The target is an EF-hand domain-containing protein from Trypanosomatidae, possibly a single domain of it: MGALSEDQRTRASLQFLLLDQDSDGFIRSDELGTYLRAIGLYPSQSDIASYIALVDSGEQGRVSQERALELYEKLYPQRTTLEELHAALKVLDDDADGYLTTAQLRHALVNLGTRLSVEEAEEILRDVEKDDEGMIILEDITQLLMPTESEEYL

The starting design is a 68-residue minibinder: PSKEGETEEELEKRRLRILKEVLEELGPERFERIEEAVAELDPEEGLILIQLGRYILRRRVERRLREE

Modelled complex:
Amino acid sequence: MGALSEDQRTRASLQFLLLDQDSDGFIRSDELGTYLRAIGLYPSQSDIASYIALVDSGEQGRVSQERALELYEKLYPQRTTLEELHAALKVLDDDADGYLTTAQLRHALVNLGTRLSVEEAEEILRDVEKDDEGMIILEDITQLLMPTESEEYL
Amino acid sequence: PSKEGETEEELEKRRLRILKEVLEELGPERFERIEEAVAELDPEEGLILIQLGRYILRRRVERRLREE
């Protein structure tokens, strides 16, 4: 079924056209990752390699707009939902009370944050709202990390 | 955020240029490290790390958009 709205198709088409500087209906295969991130998906590098193999099966080094849009239509339903992120964050919540301490969140970021700079981790910690006792509401973290409507294709 | 007089297409072109610059600055080595970490993490932690990486990318793009 067509999983994309007309607005999504229009926005995905715009991002493709902006990358297609020669206006020949193709982007380079090595630009596919940039395209997917510009429209709001965040594939792994191995996923991108698989997607290139799928949409550039002839190994011509380029991807047509039609193929790129078909890929987006396939991938969009598989994106991380707000519910999935919230459920994942609940695993960090040892007490199952909908809160994390700053220490719990810092610990999680440090376990993950060898891929983040210390400054980036601290910026994330500053971006989350804390209550009077220094507790962090899981739903606030979920909302912070999920894209807004205007950022859906970033 | 758009500049005064900027069309939506001009904003998106500027955002895309900035995204390319940020991705280049982060480099492929960083993304490879994240992918390796995700493979070693529990599924929930891996999902969170992916969203953190996305958040950082978004934040850097947004900051640079504001500064231009």

The site is mostly helical, mixing hydrophobic target residues such as Leu18, Leu85, Leu112 and Ile124 with charged ones such as Arg37, Glu120 and Asp127. The binder meets it with three helices. Structures and binding changes all come from computational prediction, with nothing measured in the lab. Each candidate makes one swap in the binder and is compared with the parent sequence, the best design so far.

Q: Leu47, in the binder's third helix, rests against the target's Thr80, Glu84 and Leu85. What does Leu47Glu do?

A: It comes out behind in the prediction. Glutamate hydrogen-bonds to Thr80 but loses the other partners. A negative charge probably sits poorly beside Glu84 and the oily Leu85.

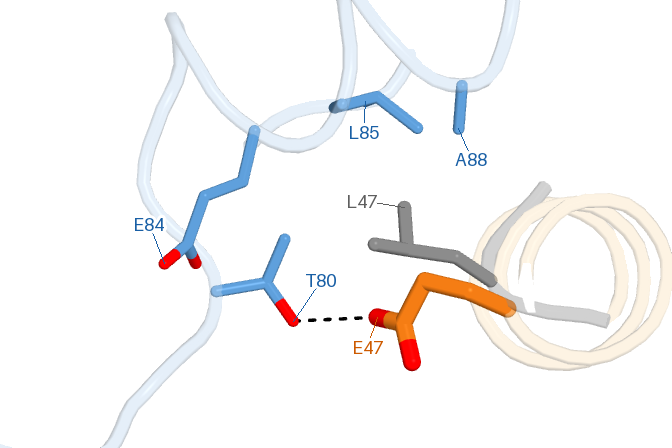
Leu47Glu near Thr80, Glu84 and Leu85, with the old side chain gray, the new one orange and target residues blue. Here and below, any dashes link polar atoms that lie close in one sampled model; some don't hold up in repeat predictions, and the text doesn't count them.

Q: Further along that helix, Arg59 touches the target's Glu123 and forms a salt bridge with Asp127. How does Arg59Lys fare?

A: Predicted binding is about the same, so the parent sequence stays. Lysine lets go of Glu123 but keeps the salt bridge, which seems the more important contact.

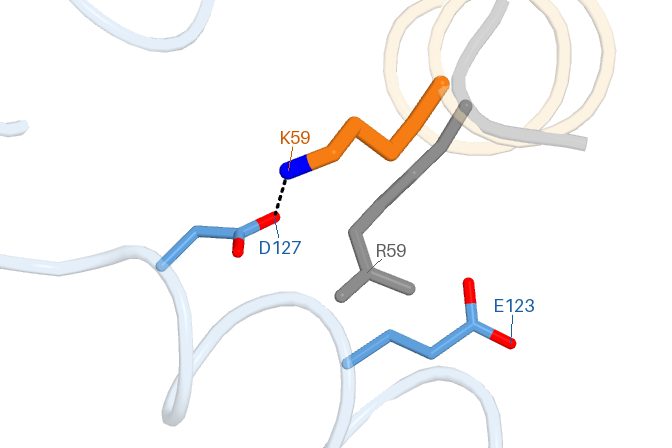
Arg59Lys with the target's Glu123 and Asp127.

Q: Leu19, in the first helix, lies against the target's Ala38. What happens with Leu19Gly?

A: The candidate is expected to be a weaker binder. Glycine only grazes the target's Leu18, and binder residues Glu12, Lys13 and Leu16 each lose a contact, though others appear elsewhere. Removing the side chain and adding flexibility may unsettle this helix.

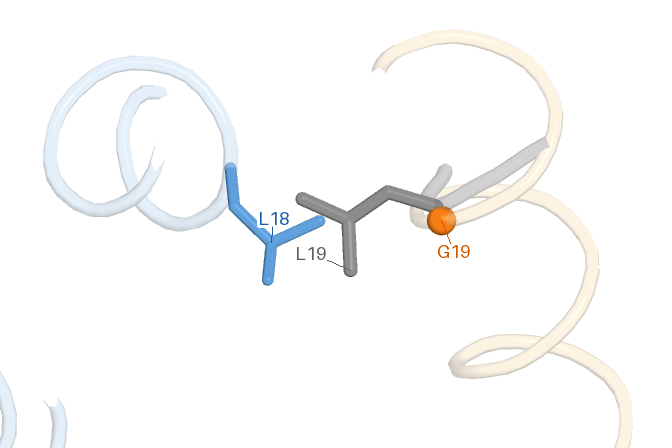
Leu19Gly near the target's Leu18, with the old binder overlaid on the new pose.

Q: Arg15, also in the first helix, just brushes the target's Leu154. What about Arg15Asn?

A: This swap is predicted to impair binding. Asparagine makes firmer contact with Leu154, so the contacts don't explain the result. Its weaker preference for helices could contribute.

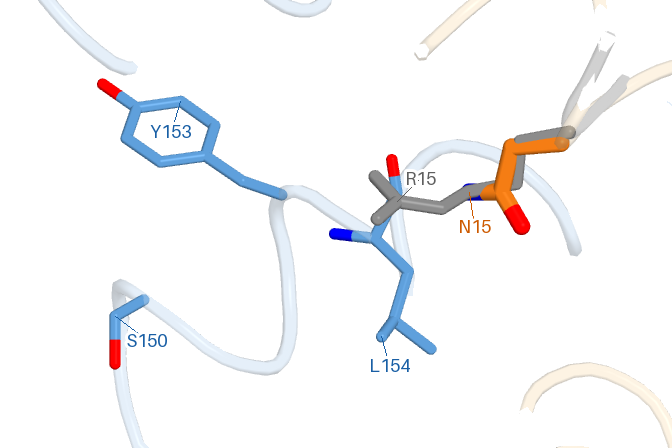
Arg15Asn beside the target's Tyr153 and Leu154.

Q: Leu52, in the third helix, nestles among the target's Leu109, Leu116, Ile124 and Leu145. What follows from Leu52Ser?

A: Serine comes out behind in the prediction. It scarcely reaches those residues, and a small polar side chain likely leaves their hydrophobic pocket underfilled.

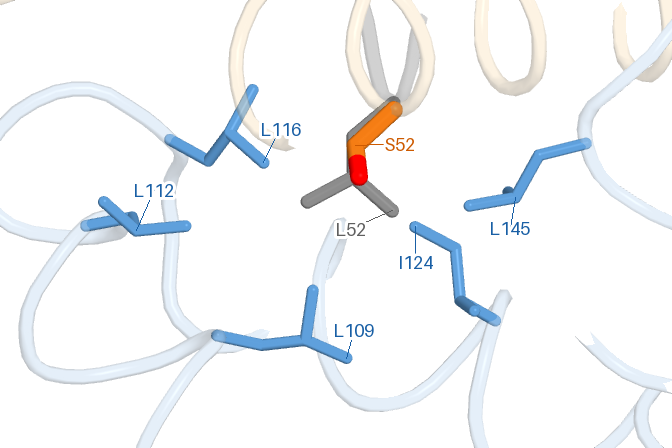
Leu52Ser amid the target's Leu109, Leu116, Ile124 and Leu145.

Q: Nearby, Arg54 leans on the target's Tyr42 and hydrogen-bonds to the backbone of Gly40. How does Arg54Leu compare?

A: Weaker binding is expected. Leucine keeps the Tyr42 contact but cannot make the hydrogen bond. That loss may matter, or its branched shape may fit poorly here.

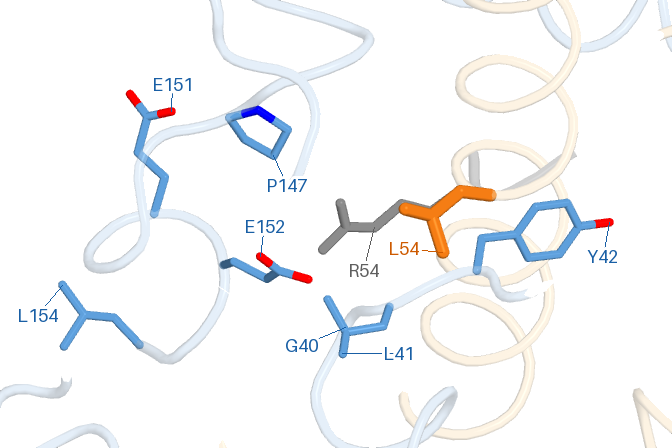
Arg54Leu near the target's Gly40 and Tyr42.

Q: In the first helix, Leu16 covers the target's Leu18 and Leu19. What does Leu16Thr change?

A: It is predicted to impair binding. Threonine keeps the target's Leu19 and gains a hydrogen bond to Gln15, but loses Leu18. The polar bond apparently fails to repay the lost hydrophobic cover.

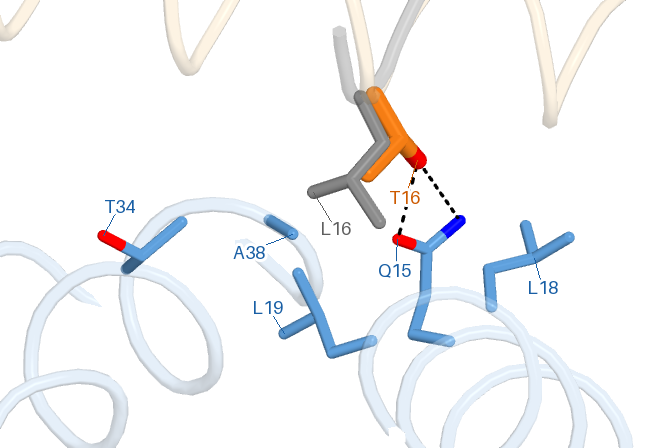
Leu16Thr with the target's Gln15, Leu18 and Leu19.

Q: Back at Leu47, which meets the target's Thr80, Glu84 and Leu85, what is the effect of Leu47Met?

A: It comes out level in the prediction and is not kept. Methionine retains Thr80 and Glu84, though not Leu85. Glutamate also lost Leu85, so its charge now looks the likelier problem.

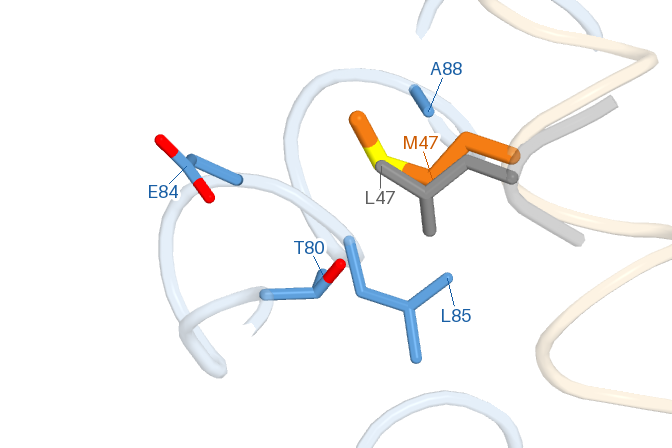
Leu47Met beside the target's Thr80, Glu84 and Leu85.

Q: Phe31, in the second helix, contacts the target's Arg37, Tyr42 and Gln45. Where does Phe31Leu land?

A: It lands behind the parent sequence in the prediction. Leucine holds no consistent target contact, and the binder's Glu35 loses a hydrogen bond to the target's Ser46. The broad ring probably spans a gap that leucine cannot.

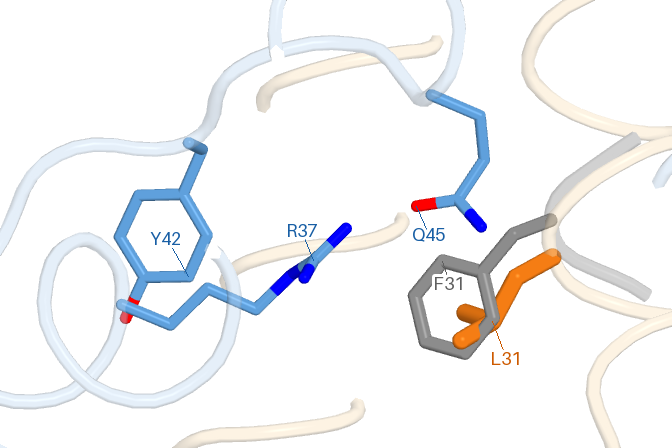
Phe31Leu with the target's Arg37, Tyr42 and Gln45.

Q: Arg59 touches the target's Glu123 and pairs with Asp127. What happens with Arg59Gln?

A: The candidate is expected to be a far weaker binder. The salt bridge disappears, and glutamine lies against the target's Glu129 and Leu144 instead. Since lysine was tolerated, positive charge seems to be what this position needs.

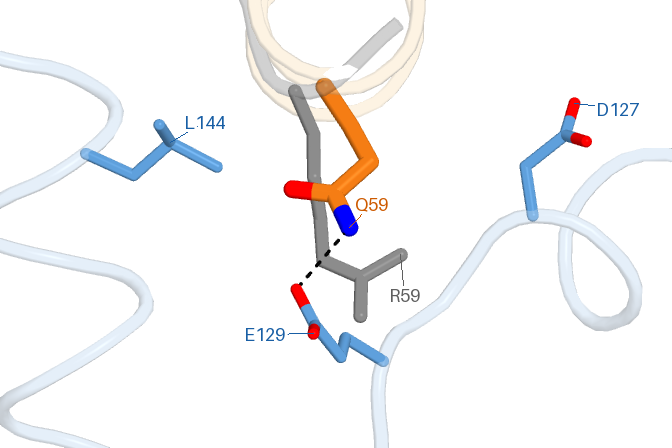
Arg59Gln near the target's Asp127, Glu129 and Leu144, with the old binder overlaid on the new pose.

Q: Arg30, in the second helix, only skims the target's Tyr42, Leu116 and Glu120. What does Arg30Phe do?

A: It is predicted to improve binding and becomes the parent sequence. Phenylalanine settles against Glu120. A ring may offer a firmer surface than a flexible arginine, though this contact alone explains little.

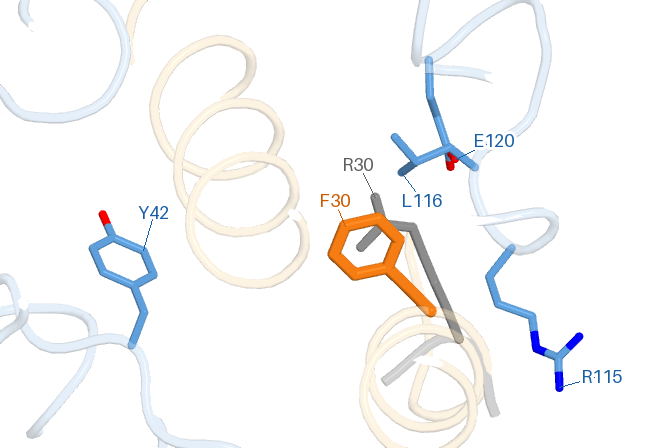
Arg30Phe among the target's Tyr42, Arg115, Leu116 and Glu120.

Q: In the new parent sequence, Phe31 rests on the target's Arg37 and Gln45. How does Phe31Asn fare?

A: Asparagine comes out behind in the prediction. It keeps Gln45 but loses Arg37, whose flat, charged tip plausibly prefers an aromatic neighbor.

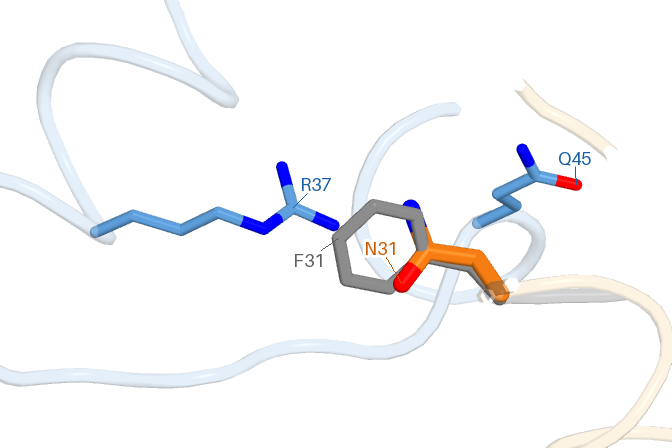
Phe31Asn with the target's Arg37 and Gln45.

Q: Leu65, near the end of the third helix, has no regular partner on the target. What about Leu65Arg?

A: Predicted binding is essentially unchanged, and the swap is set aside. Arginine makes only glancing contact with the target's Leu154, probably too peripheral to matter.

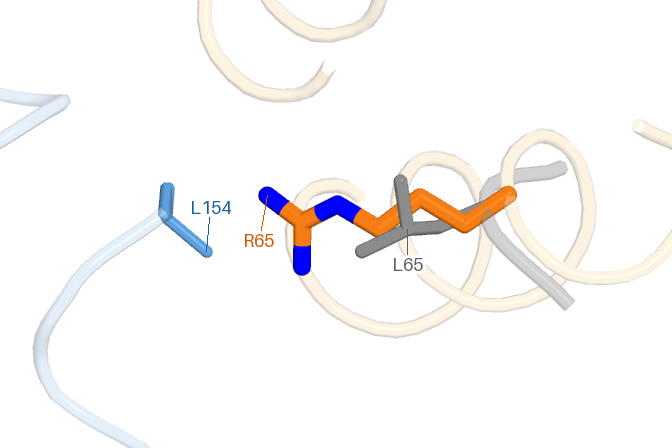
Leu65Arg near the target's Leu154.

Q: With Phe30 in place and Phe31 against the target's Arg37 and Gln45, what does Phe31Leu do now?

A: It is again expected to be a weaker binder. Leucine reaches Gln45 this time but still misses Arg37. Every replacement here loses that contact, suggesting the ring is what secures it.

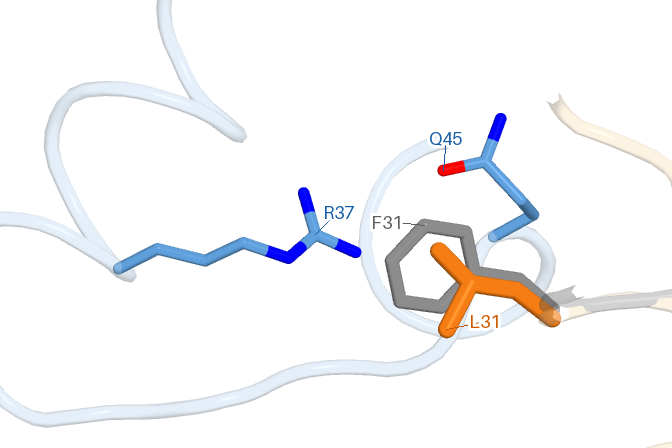
Phe31Leu beside the target's Arg37 and Gln45.

Q: Leu65 still sits clear of the target. What follows from Leu65Tyr?

A: The swap is predicted to impair binding. Tyrosine finds no lasting partner either, so the contacts offer no explanation.

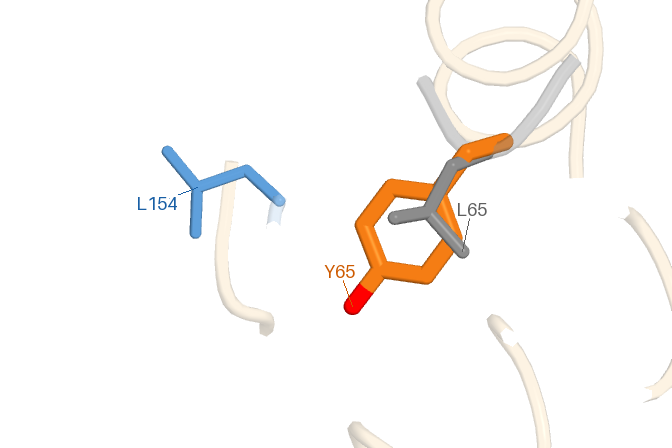
Leu65Tyr with the target's Leu154.

Q: In this parent sequence, Arg54 touches the target's Tyr42 without bonding to Gly40. How does Arg54Ala compare?

A: It comes out ahead in the prediction and is carried forward alongside Phe30. Alanine keeps Tyr42, the binder's Glu35 gains contact with the target's Ser46, and the binder's Arg58 shifts its hydrogen bond from the target's Leu144 backbone to Leu145. A small, helix-friendly residue may let the surfaces settle in a way leucine did not, although leucine was tried in a different parent sequence.

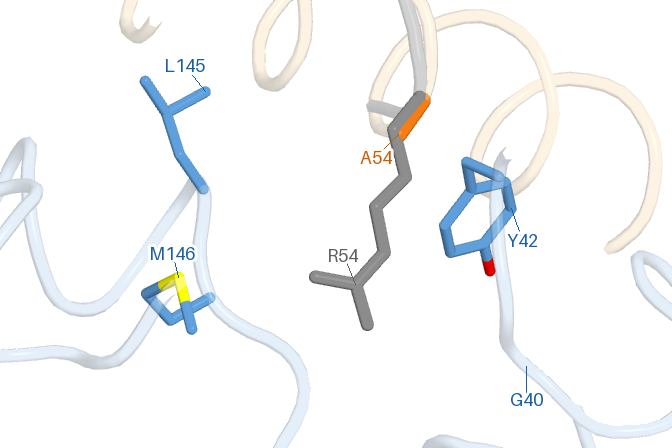
Arg54Ala near the target's Gly40, Tyr42 and Leu145.

Q: Glu12, in the first helix, touches the target's Leu14 and hydrogen-bonds to Gln15. What does Glu12Ala change?

A: The two come out about even in the prediction, so glutamate stays. Alanine keeps Leu14 and drops the hydrogen bond, which apparently contributes little.

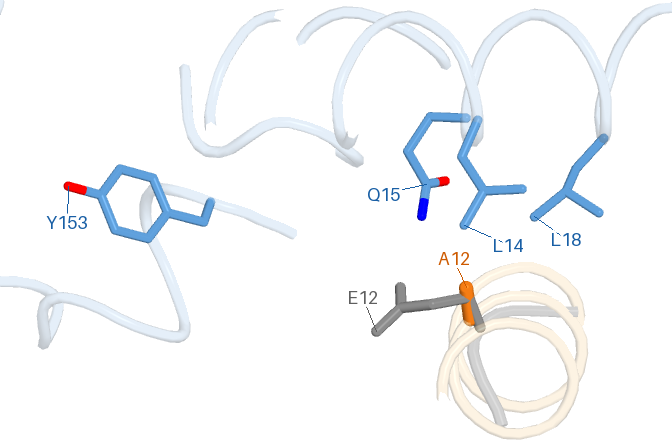
Glu12Ala with the target's Leu14 and Gln15.

The best design overall carries Arg30Phe and Arg54Ala. It is expected to be a far stronger binder than the starting design, and its interface is modelled with confidence.

Its sequence is: PSKEGETEEELEKRRLRILKEVLEELGPEFFERIEEAVAELDPEEGLILIQLGAYILRRRVERRLREE

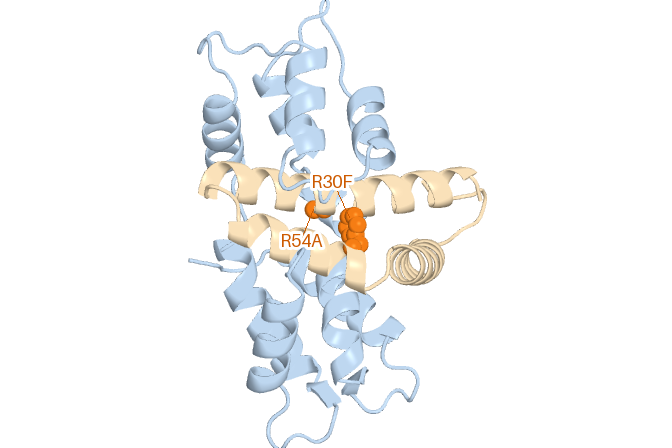
The final complex, with the target pale blue, the binder pale orange and the side chains changed from the start as orange spheres.

So what does this target want? The predictions favor a third helix that fills its hydrophobic surface, with the binder's Leu52 in the pocket around the target's Leu109, Leu116, Ile124 and Leu145. Binder residues Ile48, Tyr55 and Ile56 add neighboring contacts, though none was varied. Position 47 accepts leucine or methionine, and position 59 needs arginine or lysine facing the target's Asp127.

Elsewhere in the binder, the predictions favor leucines at 16 and 19, arginine over asparagine at 15, and an aromatic ring at 31 against the target's Arg37. They also favor alanine at 54 beside the target's Tyr42, and phenylalanine at 30, although Phe30 is not among the final model's contacts.

On this evidence, avoid losing the positive charge at 59, putting a negative one at 47, or shrinking the hydrophobic side chains at 16, 19, 31 and 52. Leucine at 54 and tyrosine at 65 are also disfavored. Hydrogen bonds gained at the cost of hydrophobic contact, as at 16 and 47, come out behind in the prediction.